The binder covers a mostly helical surface of Tctex-1 from Coemansia, where leucine, alanine and tyrosine side chains lie among lysines, an arginine and a glutamate. It is an antibody Fv, numbered sequentially along each chain rather than by an antibody scheme. All structures and outcomes are computed rather than measured, each effect reflecting how a predicted interface is rated.

Target: MSTDTAGTAPPDGLGYSVADIHKILRASVELAITPGEYRHAQLPTLHTNITTYADKKLAQLRPPNCKSIVTCTLVQNTGAGFHLANAMHWDGERDSVTTYKHETDGLVAVVSAYMVRCQ

Starting design, the first incumbent: VH: QVQLQQSGPRLVRPSQTLSLTCAISGDSISRSGSLWSWIRQSPSRGLEWLGRTYVIIPGVDDYAVSVKSRITVNPDTSRNQFTLQLNSVTPEDTALYYCARMRLIFTSSSMYLDYWGQGTLVTVSS VL: QSALTQPASVSGSPGQSITISCTGTSSDVELIDKLSWYQQHPDKAPKVLLYEVSKRPSGVSSRFSGSKSGNTASLTISGLQAEDQADYHCSSEANLNEFVFGGGTKLTVL

Predicted starting complex, target first:
């Protein structure tokens, strides 16, 4: 599970609530993924639905000088496991990453939003 | 055919809690891609969306800023229904209350209300 | 105060085409892209006519059409009929996770 950066009351650097981002990511994943058997052919549709929903919602909250990147990783849940990690060289007071992991019997979904101030 | 049937009291005293129930037939409250909403209508404010439940996603429900501190929308999947609970009501909460099914379109993040209940006029007065 | 503005009333004669406007704030262009329209007869619940500006659900007459230009969405009713006399509401998703309605437009068929 990637770290969930708990937002402090807005330092001048962020301009948004990390809790709101987390809510967006949870909704993007859990609304799009239905229970059931893993179907590899459905992954492109899931990727599109999850990333598009999240991107459009983030546009409603990010400041004008902020860009966002949404990533969505979907892996068949075979019990084998996997590891995902990030490294960032950025300004931790102005930039953030928020990640949400959702796991069903057949599928593991990891969605991240990277919020980066430009200028 | 999807139908939403409302029930609940029509008179509520100030400071009490308004509770309404919306029973769903012809659809499952747990169906993916649907959310379940409450809306009210008054002559002074027109139609006013109050809140929606995502049902299967705890803590993600959305509420209108004007009522956020007083409102809860609760799904009951075993009875295929959902309820509105509005605490600490005042006469300004007098309105015609509707429940409705809300559809989500992922590719645009747009939402619309395709099936509505019959409406319940709730009067808040002493 | 609503993020969507509609005229209070419009009128037309049977057979004419009429247009009802819904204007959003200039700061949220996507507000109009997500706009839906509802018809409400007296003492009845609203019924959806259009979603995503111009898409018509099954069972809604093709006499109802939608368009947008800049910050304004329009509902057009062609071949106006007496039963079209009703209130018309626009709505969209405004701000983060807040659903809003316009003030409504009363259509009178003369």
């Amino acid at each position: 599970m990637s770290t969930d950066t708990a937002g402090t009351a807005p330092p001048d650097g962020l301009g948004y609530s990390v809790a709101d981002i987390h809510k967006i990511l949870r909704a993007s994943v859990e609304l799009a993924i239905t229970p059931g058997e893993y179907r590899h052919a459905q992954l492109p549709t899931l990727h599109t639905n999850i990333t598009t929903y999240a991107d459009k919602k983030l546009a409603q909250l990010r400041p004008p000088n902020c860009k966002s990147i949404v990533t969505c990783t979907l892996v068949q849940n075979t019990g084998a496991g996997f590891h995902l990690a990030n490294a960032m060289h950025w300004d931790g007071e102005r930039d953030s990453v928020t990640t949400y992991k959702h796991e069903t019997d057949g599928l593991v979904a990891v969605v991240s939003a990277y919020m980066v101030r430009c200028q | 055919q999807v139908q939403l049937q409302q029930s609940g009291p029509r008179l509520v005293r100030p400071s009490q809690t308004l509770s309404l129930t919306c029973a769903i037939s012809g659809d499952s409250i747990s169906r993916s891609g649907s959310l379940w909403s409450w809306i009210r209508q008054s002559p002074s404010r027109g139609l006013e969306w109050l809140g929606r439940t995502y049902v299967i996603i705890p803590g993600v429900d959305d509420y209108a800023v004007s009522v956020k501190s007083r409102i809860t929308v609760n799904p009951d999947t075993s009875r295929n229904q959902f309820t509105l609970q509005l605490n600490s009501v005042t006469p300004e909460d007098t309105a015609l209350y509707y429940c409705a099914r809300m559809r989500l379109i992922f590719t645009s993040s747009s939402m619309y209300l395709d099936y509505w209940g019959q409406g319940t006029l709730v009067t808040v007065s002493s | 105060q609503s993020a969507l503005t509609q005229p209070a009333s419009v009128s037309g004669s049977p057979g004419q085409s009429i247009t009802i406007s819904c204007t959003g704030t200039s700061s949220d262009v996507e507000l109009i892209d997500k706009l839906s329209w509802y018809q409400q007869h007296p003492d009845k619940a609203p019924k959806v006519l259009l979603y995503e500006v111009s898409k018509r659900p099954s069972g809604v007459s093709s006499r109802f059409s939608g368009s947008k230009s800049g910050n304004t969405a329009s509902l057009t009713i062609s071949g106006l009929q007496a039963e079209d006399q009703a209130d018309y509401h626009c709505s969209s998703e405004a701000n983060l996770n807040e659903f809003v309605f316009g003030g409504g437009t009363k259509l009178t068929v003369l």

VH I57→Y ranks far lower than the start. The isoleucine in CDR-H2 lies against target R26, E30 and L31, whereas the tyrosine design has no reliable placement. The larger ring may not fit against this helix.

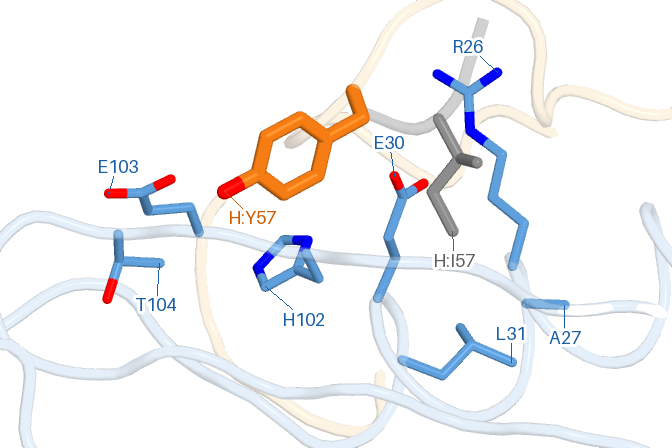
VH I57→Y beside target R26, E30 and L31, with the old side chain gray, the new one orange and target residues blue. Here and below, any dashes link polar atoms that lie close in one sampled model; a bond that most other predictions lack is treated as absent in the text.

VH S32→W, in CDR-H1, is predicted to be harmful. The serine hydrogen-bonds to the backbone of target L31. Tryptophan removes that hydroxyl and adds bulk close to the target's main chain, a plausible cause, although its own contacts are uncertain.

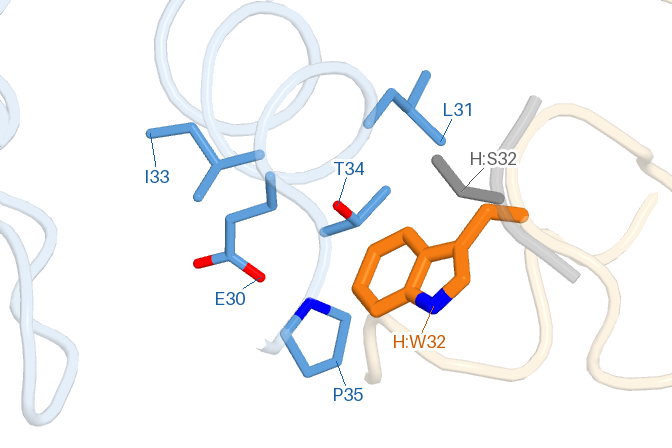
VH S32→W near target L31, I33 and T34.

With VH F106→L, the design comes out behind in the prediction. This CDR-H3 phenylalanine spans target L31, A32, N49 and Y53, linking two helical stretches. The leucine design cannot be positioned with confidence, which suggests that hydrophobicity without the broad ring is insufficient.

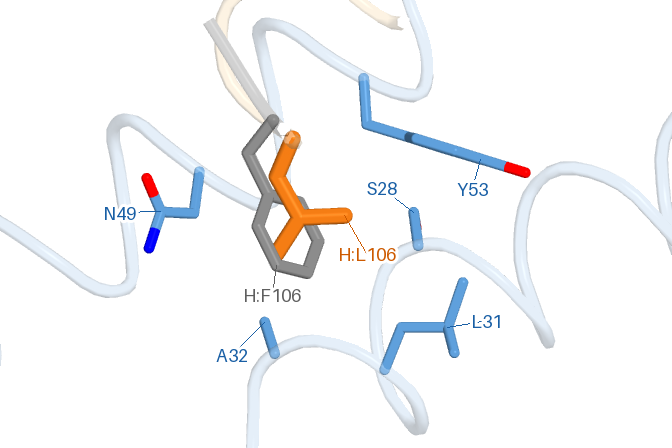
VH F106→L among target L31, A32, N49 and Y53.

VL E93→Q brings a large predicted loss. The CDR-L3 glutamate forms a salt bridge with target K57, and the glutamine version yields no dependable pose. Because the two side chains are similar in size, the missing charge is the likely reason.

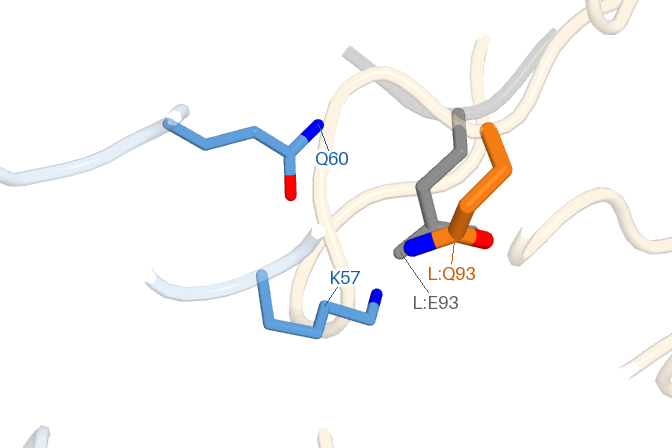
VL E93→Q, overlaid on the earlier pose, with target K57 and Q60.

VL L96→K is predicted to be harmless, ranking about level with the incumbent. The CDR-L3 leucine rests on target D20 and I24; the lysine instead hydrogen-bonds through its backbone to target Q60. Meanwhile, target K23 trades a salt bridge with VH D62 for a hydrogen bond to the VH G59 backbone. These exchanges may cancel out, and the replacement is not kept.

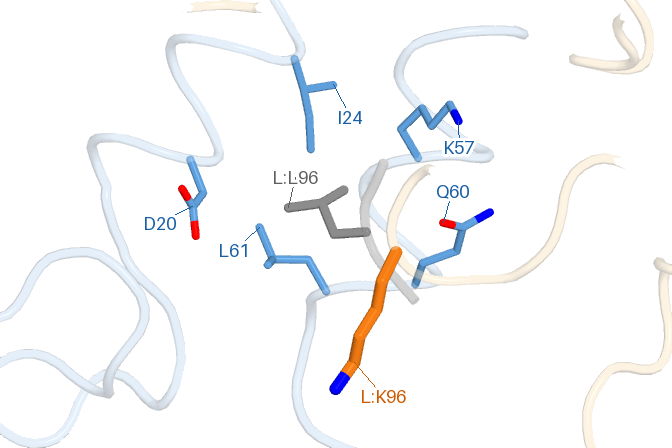
VL L96→K with target D20, I24 and Q60.

VH S32→F comes out far behind. Phenylalanine cannot supply the serine's hydrogen bond to the target L31 backbone, and the modelled complex is unreliable. Together with the tryptophan result, this points to a site suited to a small polar side chain.

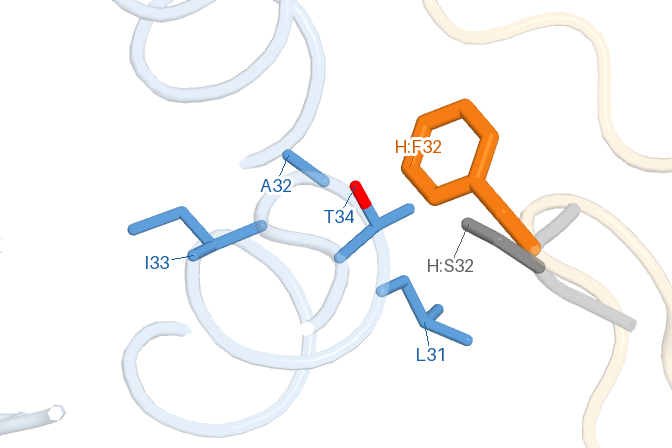
VH S32→F alongside target L31, A32, I33 and T34.

The combination VH Y54→G + VH F106→V + VH S109→K + VL N95→T ranks far lower. In the incumbent, VH Y54 and F106 both cover target L31, VH S109 meets target K56, and the VL N95 backbone bonds to target Q60. The new contacts cannot be trusted. Losing aromatic surface or placing lysine near target K56 could each hurt, but the effects cannot be separated.

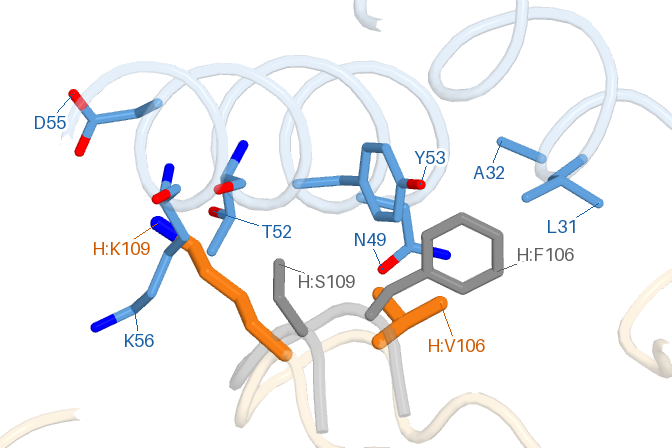
VH S109→K + VH F106→V, overlaid on the earlier pose, near target L31, Y53 and K56.

VH I57→S is a predicted gain and becomes the incumbent. Serine gives up the isoleucine's packing but hydrogen-bonds to target R26 and E30. Nearby, VH G33 gains a backbone-to-backbone hydrogen bond with target L31, VH L35 reaches the same leucine, and VH Y54 meets target A27. A smaller side chain may let the neighboring loops settle closer.

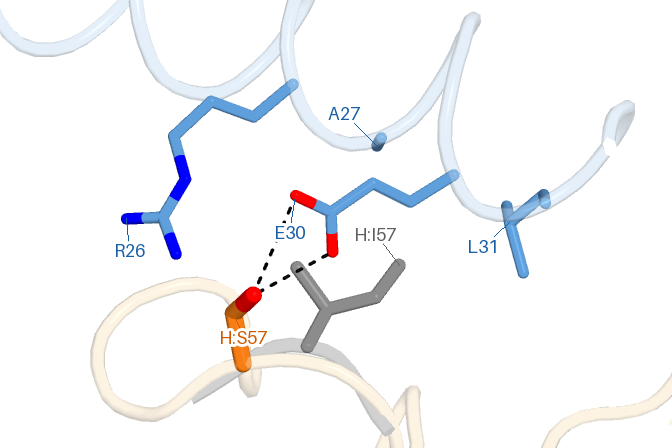
VH I57→S facing target R26, A27, E30 and L31.

On that background, VH F106→N is predicted to be very harmful. The ring's contacts with target L31, A32, N49 and Y53 give way to an uncertain arrangement. A short polar amide is probably a poor cover for this largely nonpolar patch.

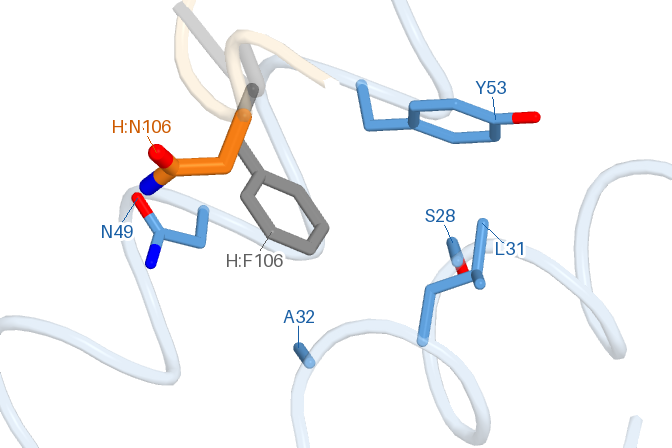
VH F106→N, overlaid on the earlier pose, with target L31, A32, N49 and Y53.

VH S109→L comes out ahead in the prediction and is carried forward. In the incumbent, this CDR-H3 serine only grazes target Y53, K56 and K57, while leucine packs against them. Lysines have long hydrocarbon stems beneath their charged tips, so together with the tyrosine ring they likely offer a good seat for an aliphatic side chain.

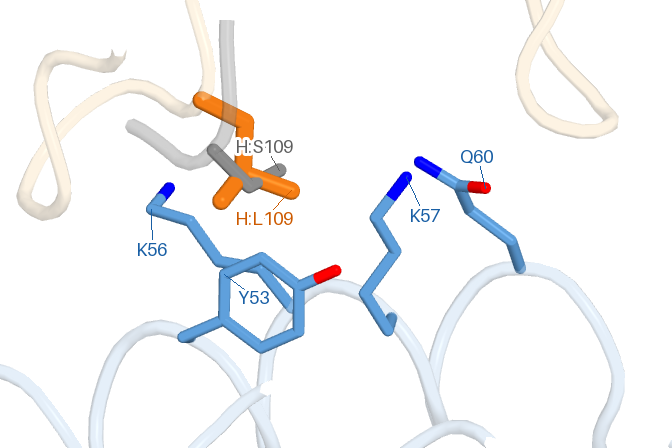
VH S109→L next to target Y53, K56 and K57.

For VH R31→K + VH G33→N + VH S57→R + VH P58→V, the result is a predicted loss. VH position 31 has no lasting target contact either way. VH N33 merely brushes target L31, where glycine made a backbone hydrogen bond. VH S57, by now only lightly touching target R26 and E30, becomes an arginine pressed against the like-charged R26. VH V58 turns the proline's faint contact with target R26 into a backbone hydrogen bond, and VL N95 gains packing on target Q60. Repulsion and the lost glycine bond may outweigh these additions, though no replacement is isolated.

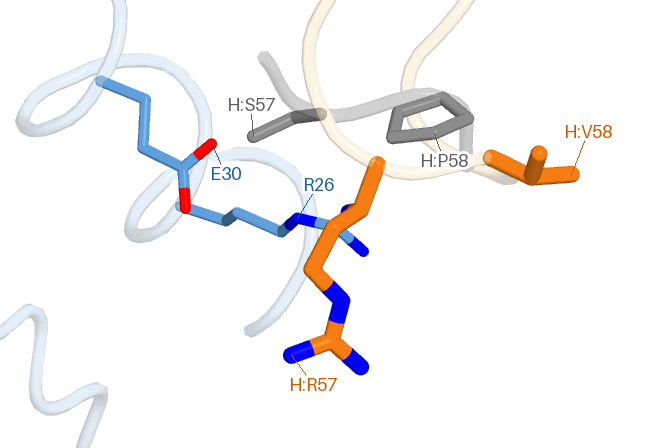
VH S57→R + VH P58→V by target R26 and E30.

VH V60→Y leaves the ranking essentially unchanged and is not retained. The CDR-H2 valine sits against target K23 and R26. Tyrosine lies along target K23 and A27 and hydrogen-bonds to the K23 backbone, apparently an even trade.

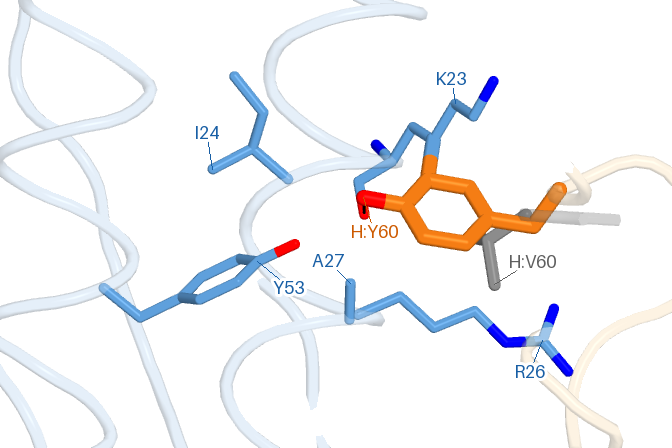
VH V60→Y amid target K23, R26 and A27.

The design with VH F106→Q comes out far behind the incumbent in the prediction. Phenylalanine nestles among target L31, A32, N49 and Y53, whereas the glutamine version has no trustworthy placement. Glutamine reaches further than asparagine, but like asparagine and leucine it lacks the flat aromatic face that this patch appears to prefer.

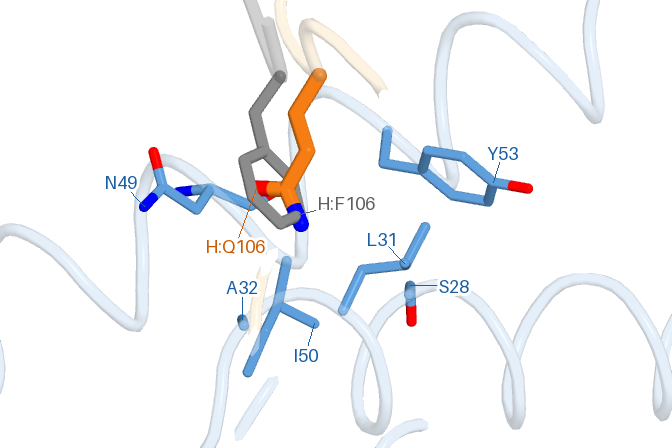
VH F106→Q opposite target L31, A32, N49 and Y53.

VH S30→R + VH I56→L + VH S57→I + VH V60→Y ranks higher and takes over as the incumbent. VH R30 loses the serine's glancing contact with target P35. At VH position 56, packing on target E30 gives way to a backbone hydrogen bond to target R26. The restored VH I57 covers target R26, A27 and L31, where serine made little contact. VH Y60 now extends across target M1, K23, I24 and A27 and hydrogen-bonds to target Y53. Packing is lost between VH L35 and target L31, and between VH Y54 and target A27. Since tyrosine alone is neutral and serine earlier outranks isoleucine, the replacements may depend on one another; none can take the credit alone.

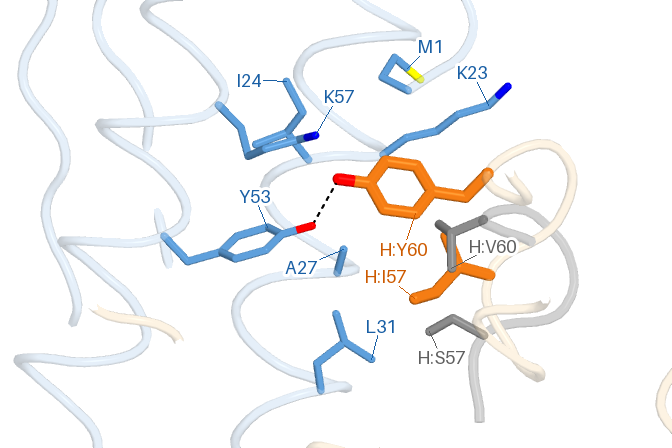
VH V60→Y + VH S57→I with target M1, K23, I24, A27, L31 and Y53.

That last design is the best overall and ranks far higher than the start. It carries VH S30→R + VH I56→L + VH V60→Y + VH S109→L, with VH position 57 back at isoleucine.

Final design: VH: QVQLQQSGPRLVRPSQTLSLTCAISGDSIRRSGSLWSWIRQSPSRGLEWLGRTYVLIPGYDDYAVSVKSRITVNPDTSRNQFTLQLNSVTPEDTALYYCARMRLIFTSLSMYLDYWGQGTLVTVSS VL: QSALTQPASVSGSPGQSITISCTGTSSDVELIDKLSWYQQHPDKAPKVLLYEVSKRPSGVSSRFSGSKSGNTASLTISGLQAEDQADYHCSSEANLNEFVFGGGTKLTVL

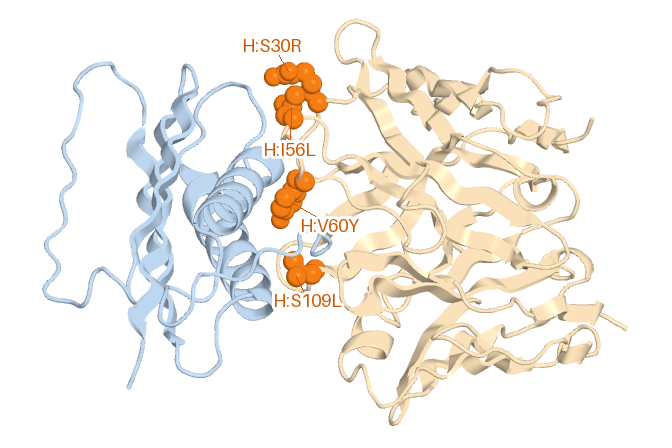
The whole final complex, with the target pale blue, the binder pale orange and side chains that differ from the start as orange spheres.

The predictions favor phenylalanine at VH 106, spanning target L31 and Y53, with leucine at VH 109 against target Y53, K56 and K57. They favor small residues at VH 32 and 33, where CDR-H1 hydrogen-bonds to the target around L31 and T34. In CDR-H2, VH 57 suits serine or isoleucine depending on its neighbors, and tyrosine at VH 60 accompanies a gain only in combination. Glutamate is preferred to glutamine at VL 93, although its salt bridge is not among the final contacts, where VL N97 hydrogen-bonds to target K57. The predictions disfavor aromatic bulk at VH 32 or 57, smaller aliphatic or amide side chains at VH 106 and, less certainly, positive charge beside target R26 or K56.